# A nanobody against an Actinomycetota gluconokinase

A helix methionine stands out at this site on gluconokinase from Actinomycetota, its flexible, nonpolar side chain flanked by small alanines. The binder is a nanobody (VHH) that meets this helix and nearby loops. The structures here are modelled, so every effect on binding is a prediction, not a measurement.

Target sequence: MPVVIVVMGATGTGKSTLAAALATSLAWEFQEGDDLHPASNIAKMAAGEALSDDDREPWLDRISAWIETRLQTQLPAVITCSALKRQYRDRLAAAGVAFVHLNPDRETIANRLAQRTGHFMDASLLESQLELLEPLASDEVGLVVDGNEQTGPLAASVIGRLGLTVKR

Starting nanobody: QVQLQESGGGLVQAGGSLRLSCAASGSSISSLIVGWYRQAPGKQRELVAVIYSEITWYADSVKGRFTISRDNAKNTVYLQMDSLRPEDTAVYYCNAAPLELVDDRYWGQGTQVTVSS

A model of the two together, with the target as the first chain:
């Protein structure tokens, strides 16, 4: 059974919503992975610049250290991280970690982003993000879930498929 | 739709202080990366301060003098500007974007800050 669930997927997929629902149902701690960015990354993104692999390295190091603390102390938690590439997931992978890939279709992502931002995102921006996605490989520990379902049923499905029990 | 409204600009003497406000409507700023930029005449727009969650960043030219903060209940981001200098004279803009979609950002109209010597 996992001690840490990493909820992953492209932006606009509802990672934080699902992760919060999982943490609430399990009575586990919830951590936004984006909150662990160094300030220089936040400034770079604010300036409209994409992060390089070098920029992501200290961020992934902080997420990895946070996960390791949960594993060592056996304090279960849910964390979000886009983790779109296998190399990023390899930095986070360990015994007791499971990835949950929230994978709605392109139309669903576009509609959710439009509702969140008040306008439709440029198609090329969405396309470039989705092209970065490397699906979970068969040797990776995790689930791919239908991101088109509503959050409640989806969280219940994830909990069941991971062999976990809702806390009361 | 997210809309941003800056306020708090004006004329101030060198050494003085101003507090700029960036009030958002249409979405919560608690999940957005919010930055303050400034553009002096004949210069390129430059980023001066950023806030996301508990993370703040400042350009070297303003570090120690400017403080960015957020009030989620008022859906507003502030820029406290102390020890102002004539070179801080510029139009100040706030912007906001989702962290993962920083190219899809919202700008305010700008507020003029003029620092007299």
């Amino acid at each position: 059974m996992p001690v840490v669930i990493v909820v992953m997927g492209a932006t606009g997929t509802g990672k934080s919503t699902l992760a919060a629902a999982l943490a609430t149902s399990l009575a586990w701690e919830f951590q936004e992975g984006d909150d662990l960015h160094p300030a220089s990354n936040i400034a770079k993104m604010a300036a409209g610049e994409a992060l390089s692999d070098d920029d992501r390295e200290p961020w992934l190091d902080r997420i990895s250290a946070w996960i390791e603390t949960r594993l060592q102390t056996q304090l279960p938690a849910v964390i979000t991280c886009s983790a779109l590439k296998r190399q990023y997931r390899d930095r986070l992978a360990a015994a007791g970690v499971a990835f949950v890939h929230l994978n709605p279709d392109r139309e669903t992502i576009a509609n959710r982003l439009a509702q969140r931002t008040g306008h439709f995102m440029d198609a090329s921006l969405l396309e470039s993000q989705l092209e970065l996605l490397e699906p979970l490989a068969s040797d990776e520990v995790g689930l791919v879930v239908d991101g088109n379902e509503q959050t409640g049923p989806l969280a219940a499905s994830v909990i069941g498929r991971l062999g976990l029990t809702v806390k009361r | 739709q997210v809309q941003l409204q800056e306020s708090g600009g004006g004329l101030v003497q060198a050494g003085g202080s101003l507090r700029l406000s960036c009030a958002a409507s249409g979405s919560s700023i608690s999940s957005l990366i919010v930055g303050w930029y400034r553009q002096a005449p004949g210069k390129q727009r430059e980023l001066v301060a950023v806030i996301y969650s508990e993370i703040t960043w400042y350009a070297d030219s303003v570090k120690g003098r400017f403080t960015i903060s957020r009030d989620n209940a008022k859906n507003t981001v502030y820029l406290q500007m102390d020890s102002l200098r004539p070179e801080d004279t510029a139009v100040y803009y706030c912007n906001a974007a989702p962290l993962e979609l920083v190219d899809d950002r919202y700008w305010g109209q700008g507020t003029q800050v003029t620092v007299s010597s």

Numbering runs sequentially along each chain, without an antibody scheme. Each variant is compared with its parent, the best design so far.

## CDR3 and CDR2 around target D34

Would the E100L variant outcompete the parent for the target?

Result: No, it is predicted to lose. In CDR3, E100 rests against target T11, close to the like charge of target D34. Leucine removes that charge and contacts target M45, but binder D104 loses its hydrogen bond to target H119. Relieving the repulsion is apparently not enough.

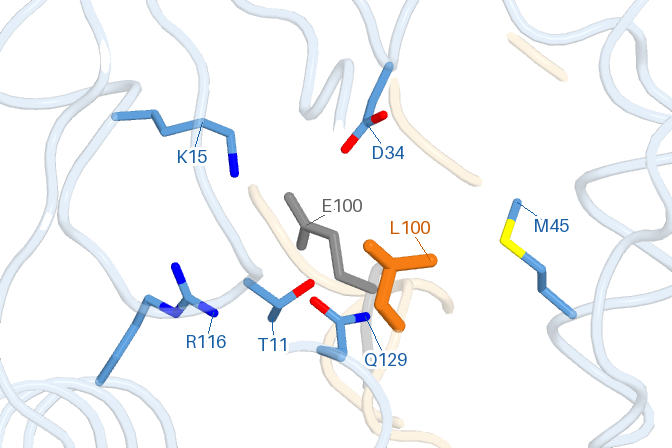
E100L near target T11, D34 and M45, with the old side chain gray, the new one orange and target residues blue. Throughout, dashed lines are the polar contacts of just the one model drawn; only those that persist from model to model count as bonds in the text.

How does I55Y affect recognition of the target?

Result: Predicted recognition suffers greatly. I55 in CDR2 nestles among target D35, H37, A39 and I42. With tyrosine, the binder cannot be placed reliably, perhaps because the ring is too large for this spot.

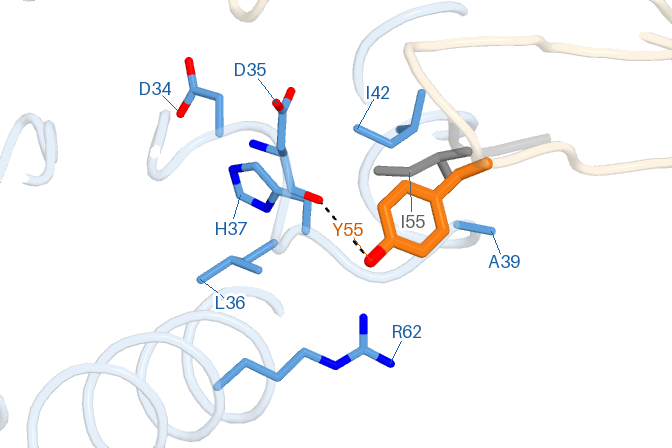
I55Y near target D35, H37, A39 and I42.

What's the verdict on E100Y with D104N?

Result: Favourable, with better predicted binding, and this becomes the parent. Y100 drops the charge beside target D34, hydrogen-bonds to target D34 and H37, and lies against M45. Also in CDR3, N104 still touches target H119 but gives up the hydrogen bond. Tyrosine's hydroxyl may supply what leucine lacked, though neither replacement is tested alone.

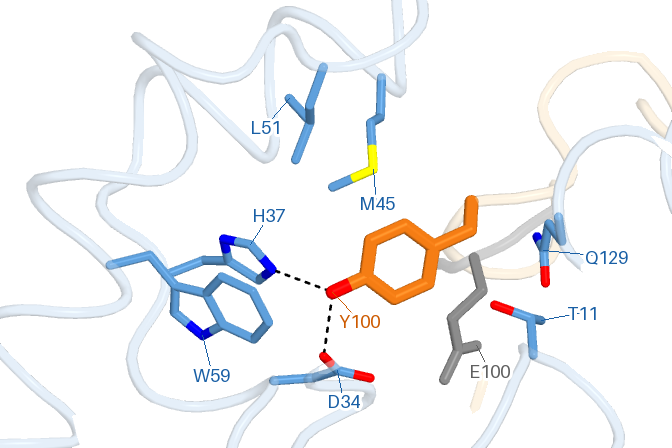
E100Y near target D34, H37 and M45.

Would Y100L with D103E outcompete the parent?

Result: No, it is expected to lose heavily. Leucine forfeits the tyrosine's hydrogen bonds and only grazes the target. In CDR3, D103 has no lasting contact, while the longer E103 brings its negative charge near target D122. Either change could hurt.

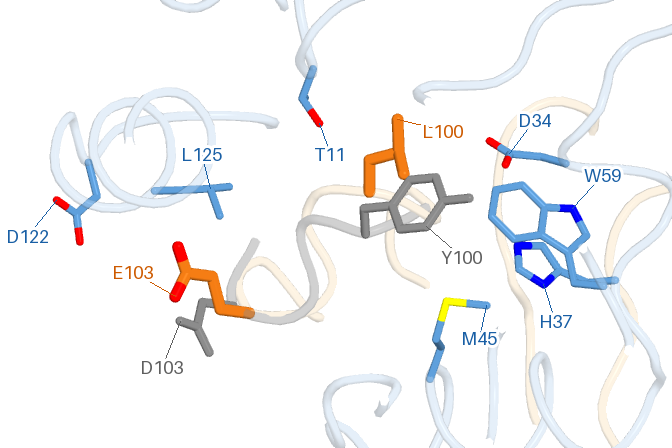
Y100L and D103E near target D34, H37 and D122.

What does D103Y do to recognition?

Result: Modelled recognition looks essentially the same, so the parent stays. The aspartate has no stable partner, and tyrosine merely brushes target D122 and L125, apparently too lightly to matter.

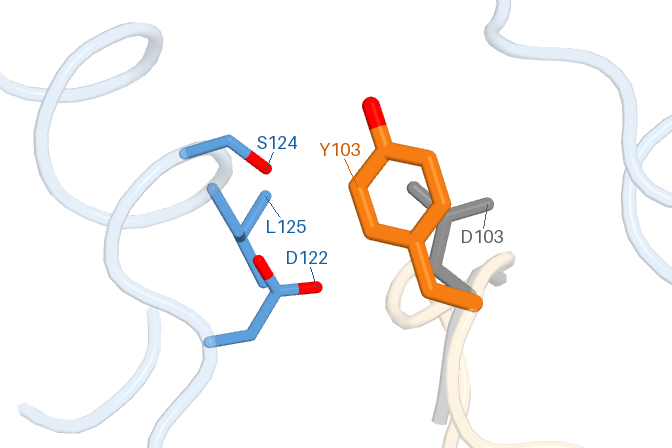
D103Y near target D122 and L125.

## Along the target's A39 to A46 helix

What's the verdict on W57F?

Result: Neutral, with predicted binding about unchanged, and W57 stays. In CDR2, both rings cover target A39 and A43, suggesting that the smaller aromatic is enough for these small side chains.

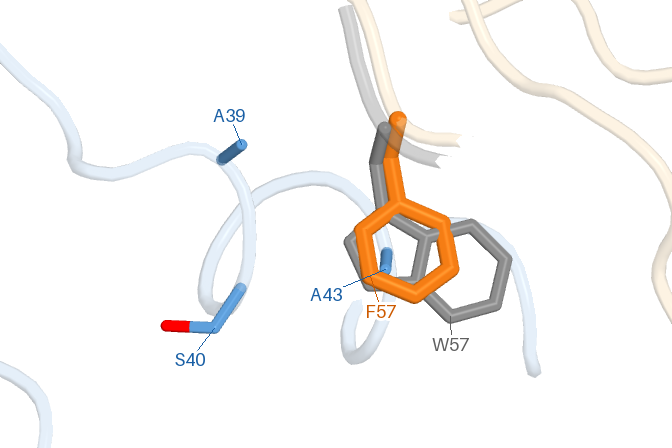
W57F near target A39 and A43.

Would A97F outcompete the parent?

Result: Yes, in the model it would, and it becomes the parent. A97 in CDR3 makes no sustained contact, whereas phenylalanine reaches target M45 and A46. Binder L47 and V50 also gain contacts along that helix. The ring plausibly fills spare room against a nonpolar surface.

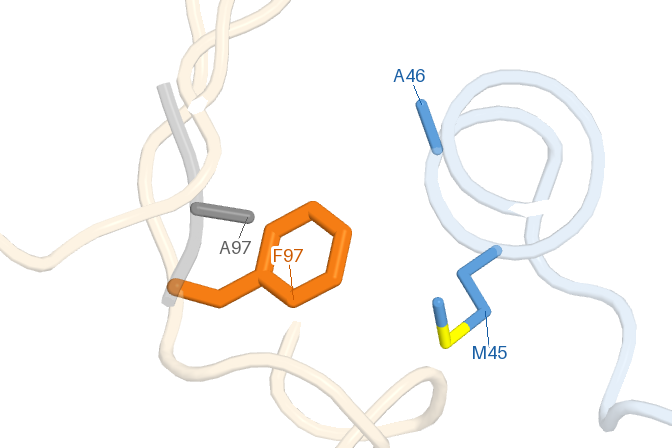
A97F near target M45 and A46.

## CDR3 between target T11 and R56

How do Y100D and L101P together affect recognition?

Result: Predicted recognition improves, and both are carried forward. D100 trades the tyrosine's hydrogen bonds for a salt bridge with target R56 and a backbone hydrogen bond to target T11, still touching M45. Position 101 moves from target L113 to M121, L125 and Q129.

Binder Y52, D103 and R105 gain hydrogen bonds, although F97 loses its helix contacts. Proline may hold the loop so that the aspartate meets an opposite charge, but the pair shares the credit.

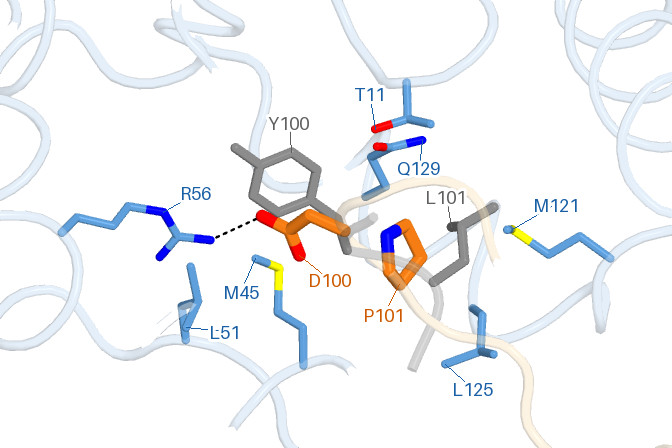
Y100D and L101P near target T11, R56, M121 and L125.

What's the verdict on D100A?

Result: Unfavourable, with weaker predicted binding. Alanine touches target T11 but loses the salt bridge and backbone hydrogen bond, and binder P101 slips from target M121 and Q129. This single replacement suggests that the aspartate itself contributes.

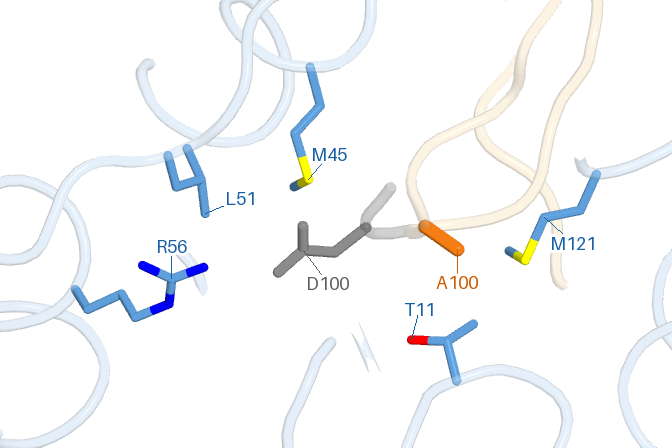
D100A near target T11, M45 and R56.

## CDR1, CDR2 and the flanks of CDR3

Would S53T with P98A outcompete the parent?

Result: No, it is predicted to fall far behind. S53 in CDR2 hydrogen-bonds to target D35, which threonine scarcely reaches. P98 in CDR3 sits against target L113 and T117, while alanine only skims R116. Both loops lose contacts, so the cost cannot be assigned to one.

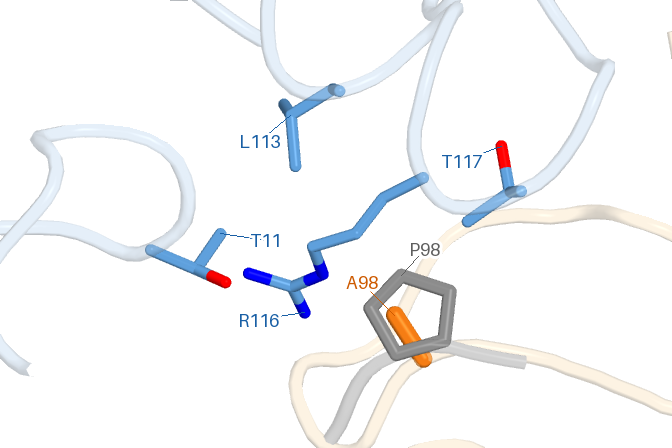
P98A near target L113, R116 and T117.

What do L32W and D100L do to recognition?

Result: Modelled recognition suffers badly, and the binder shifts position. L32 in CDR1 lightly touches target R116, and tryptophan finds no consistent partner. L100 exchanges its polar bonds for contact with target T11, L113 and R116. Losing the R56 salt bridge probably contributes, though tryptophan's bulk may too.

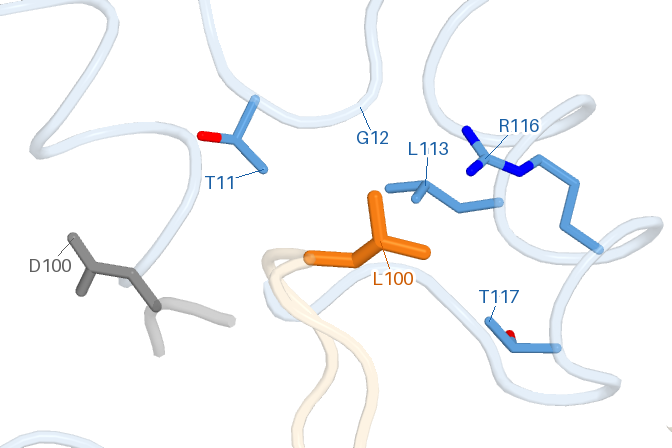
D100L near target T11, L113 and R116, with the old binder laid onto the new pose.

What's the verdict on Y52N?

Result: Strongly unfavourable, with much weaker predicted binding. Y52 in CDR2 lies against target D34 and I42 and hydrogen-bonds to D35. Asparagine hardly reaches any of them, so polarity without the ring's length and surface seems insufficient.

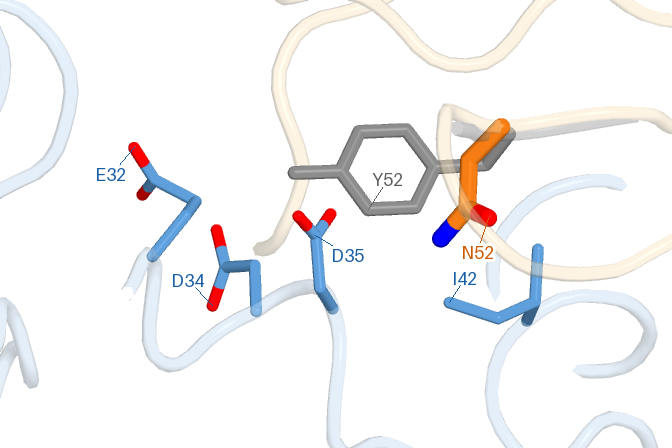
Y52N near target D34, D35 and I42.

Would I33P with N104R outcompete the parent?

Result: No, it is expected to lose. Proline gives up the CDR1 isoleucine's nonpolar contact with target I42. Position 104 stays marginal, brushing target H119 instead of A47 and G48. Binder L99 and D100 also lose their backbone hydrogen bonds to target T11, and either replacement could be responsible.

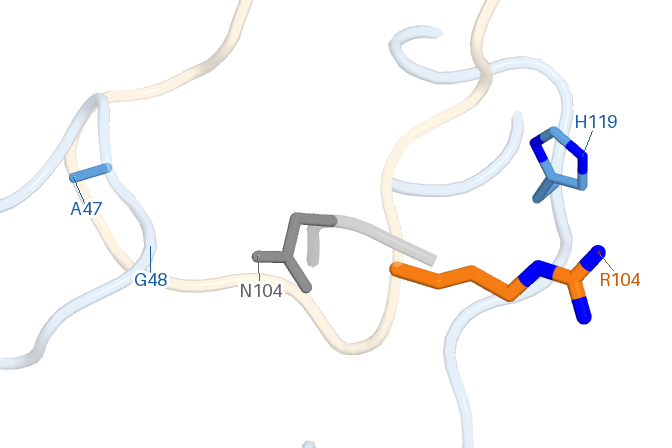
N104R near target A47, G48 and H119.

How does S27Q affect recognition?

Result: Predicted recognition suffers. S27 in CDR1 grazes target Q115 and R116, while the longer glutamine rests on R116 and hydrogen-bonds to its backbone. However, binder P98, L99 and D100 lose contacts with target L113, T11 and M45 respectively. The gain at the edge may come at CDR3's expense.

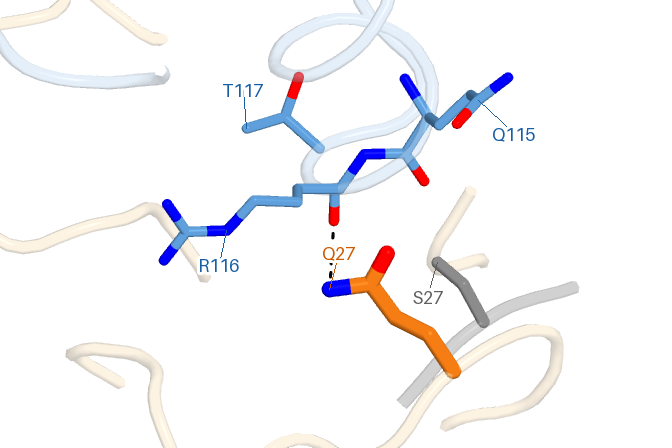
S27Q near target Q115, R116 and T117.

What's the verdict on R105Y?

Result: Strongly unfavourable, with predicted binding far weaker. R105 in CDR3 hydrogen-bonds to the backbone of target F120 and lies against the acidic D122. Tyrosine holds no contact, the binder moves, and its S53 loses the hydrogen bond to target D35. Arginine's reach and positive charge likely suit this loop.

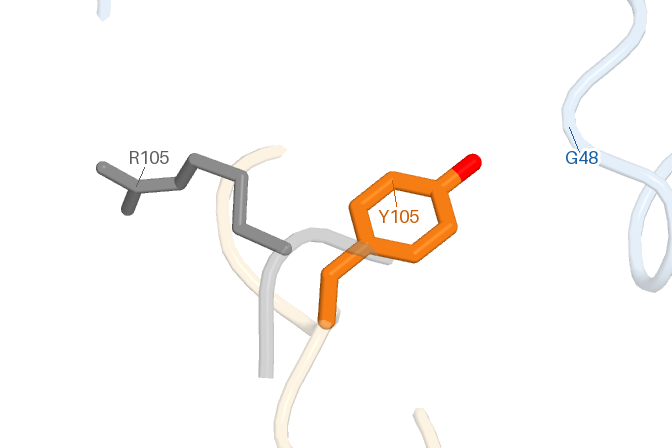
R105Y near target G48, with the old binder laid onto the new pose.

## The target's T11 and I42 surfaces

Would P98Y with D100Y outcompete the parent?

Result: No, the model has it losing. Y98 keeps target T117 but swaps L113 for R116. Y100 retains the backbone hydrogen bond to target T11, yet loses the salt bridge without recovering its earlier bonds to target D34 and H37. Tyrosine's value here may depend on the surrounding loop.

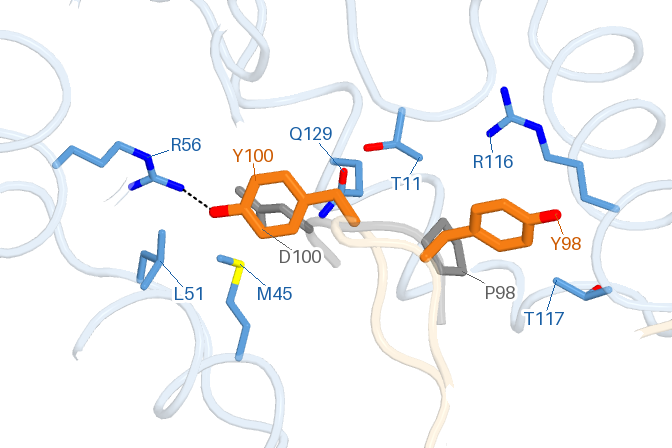
P98Y and D100Y near target T11, R56, R116 and T117.

What do S27I and I55T do to recognition?

Result: Predicted recognition drops sharply, and the pose changes. I27 loses the serine's faint contacts. The smaller, more polar T55 keeps target A39 but lets go of D35, H37 and I42. That lost packing is a plausible cause, although the replacements are not separated.

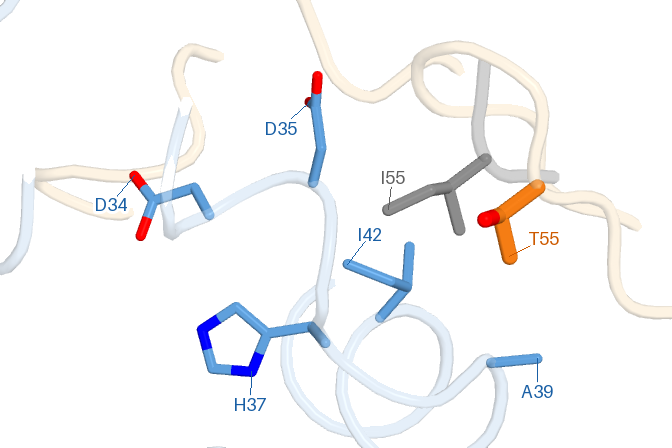
I55T near target D35, H37, A39 and I42.

What's the verdict on D100F?

Result: Unfavourable, with weaker computed binding. Phenylalanine meets target T11, L113 and M121 but gives up the R56 salt bridge and the backbone hydrogen bond to T11. Nonpolar contact apparently cannot replace these interactions.

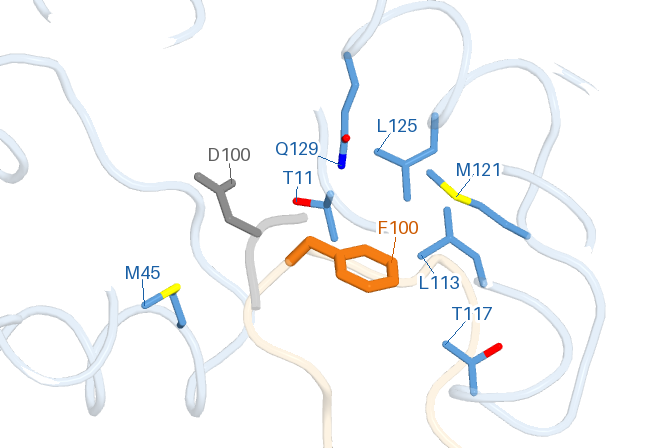
D100F near target T11, L113 and M121.

## What this target wants from a binder

The best design carries A97F, E100D, L101P and D104N. It is predicted to bind far better than the start, with a confidently modelled interface.

Final nanobody: QVQLQESGGGLVQAGGSLRLSCAASGSSISSLIVGWYRQAPGKQRELVAVIYSEITWYADSVKGRFTISRDNAKNTVYLQMDSLRPEDTAVYYCNAFPLDPVDNRYWGQGTQVTVSS

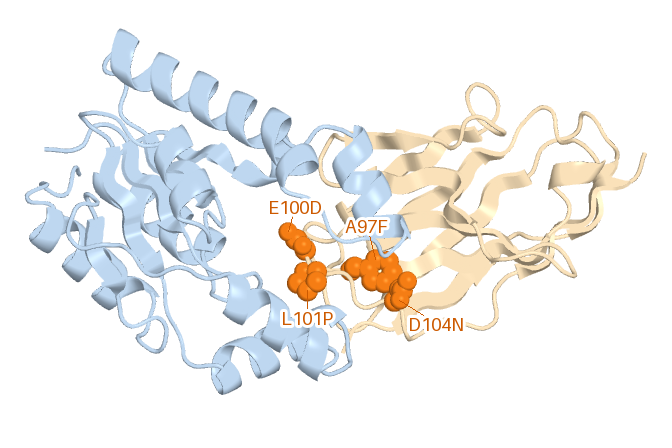
The whole final complex, with the target pale blue, the binder pale orange and side chains that differ from the start as orange spheres.

Along the target helix from A39 to A46, the predictions favor nonpolar and aromatic cover from binder I33, Y37, L47, V50, I55 and either tryptophan or phenylalanine at 57. Beside target D35, they favor the long, hydrogen-bonding Y52 and the small hydroxyl of S53. F97 helps when introduced, although its direct contacts do not persist.

In CDR3, the predictions favor a short acid at 100 paired with target R56, alongside P101 against target M121, L125 and Q129. They also favor keeping P98 against target L113 and T117, L99 against target M45, and the long, basic R105 at the target's F120 to D122 loop.

The models argue against nonpolar replacements at binder position 100, asparagine at 52 and tyrosine at 55 or 105. They also caution against adding a contact at the edge, as S27Q does, when CDR3 loses contacts in exchange.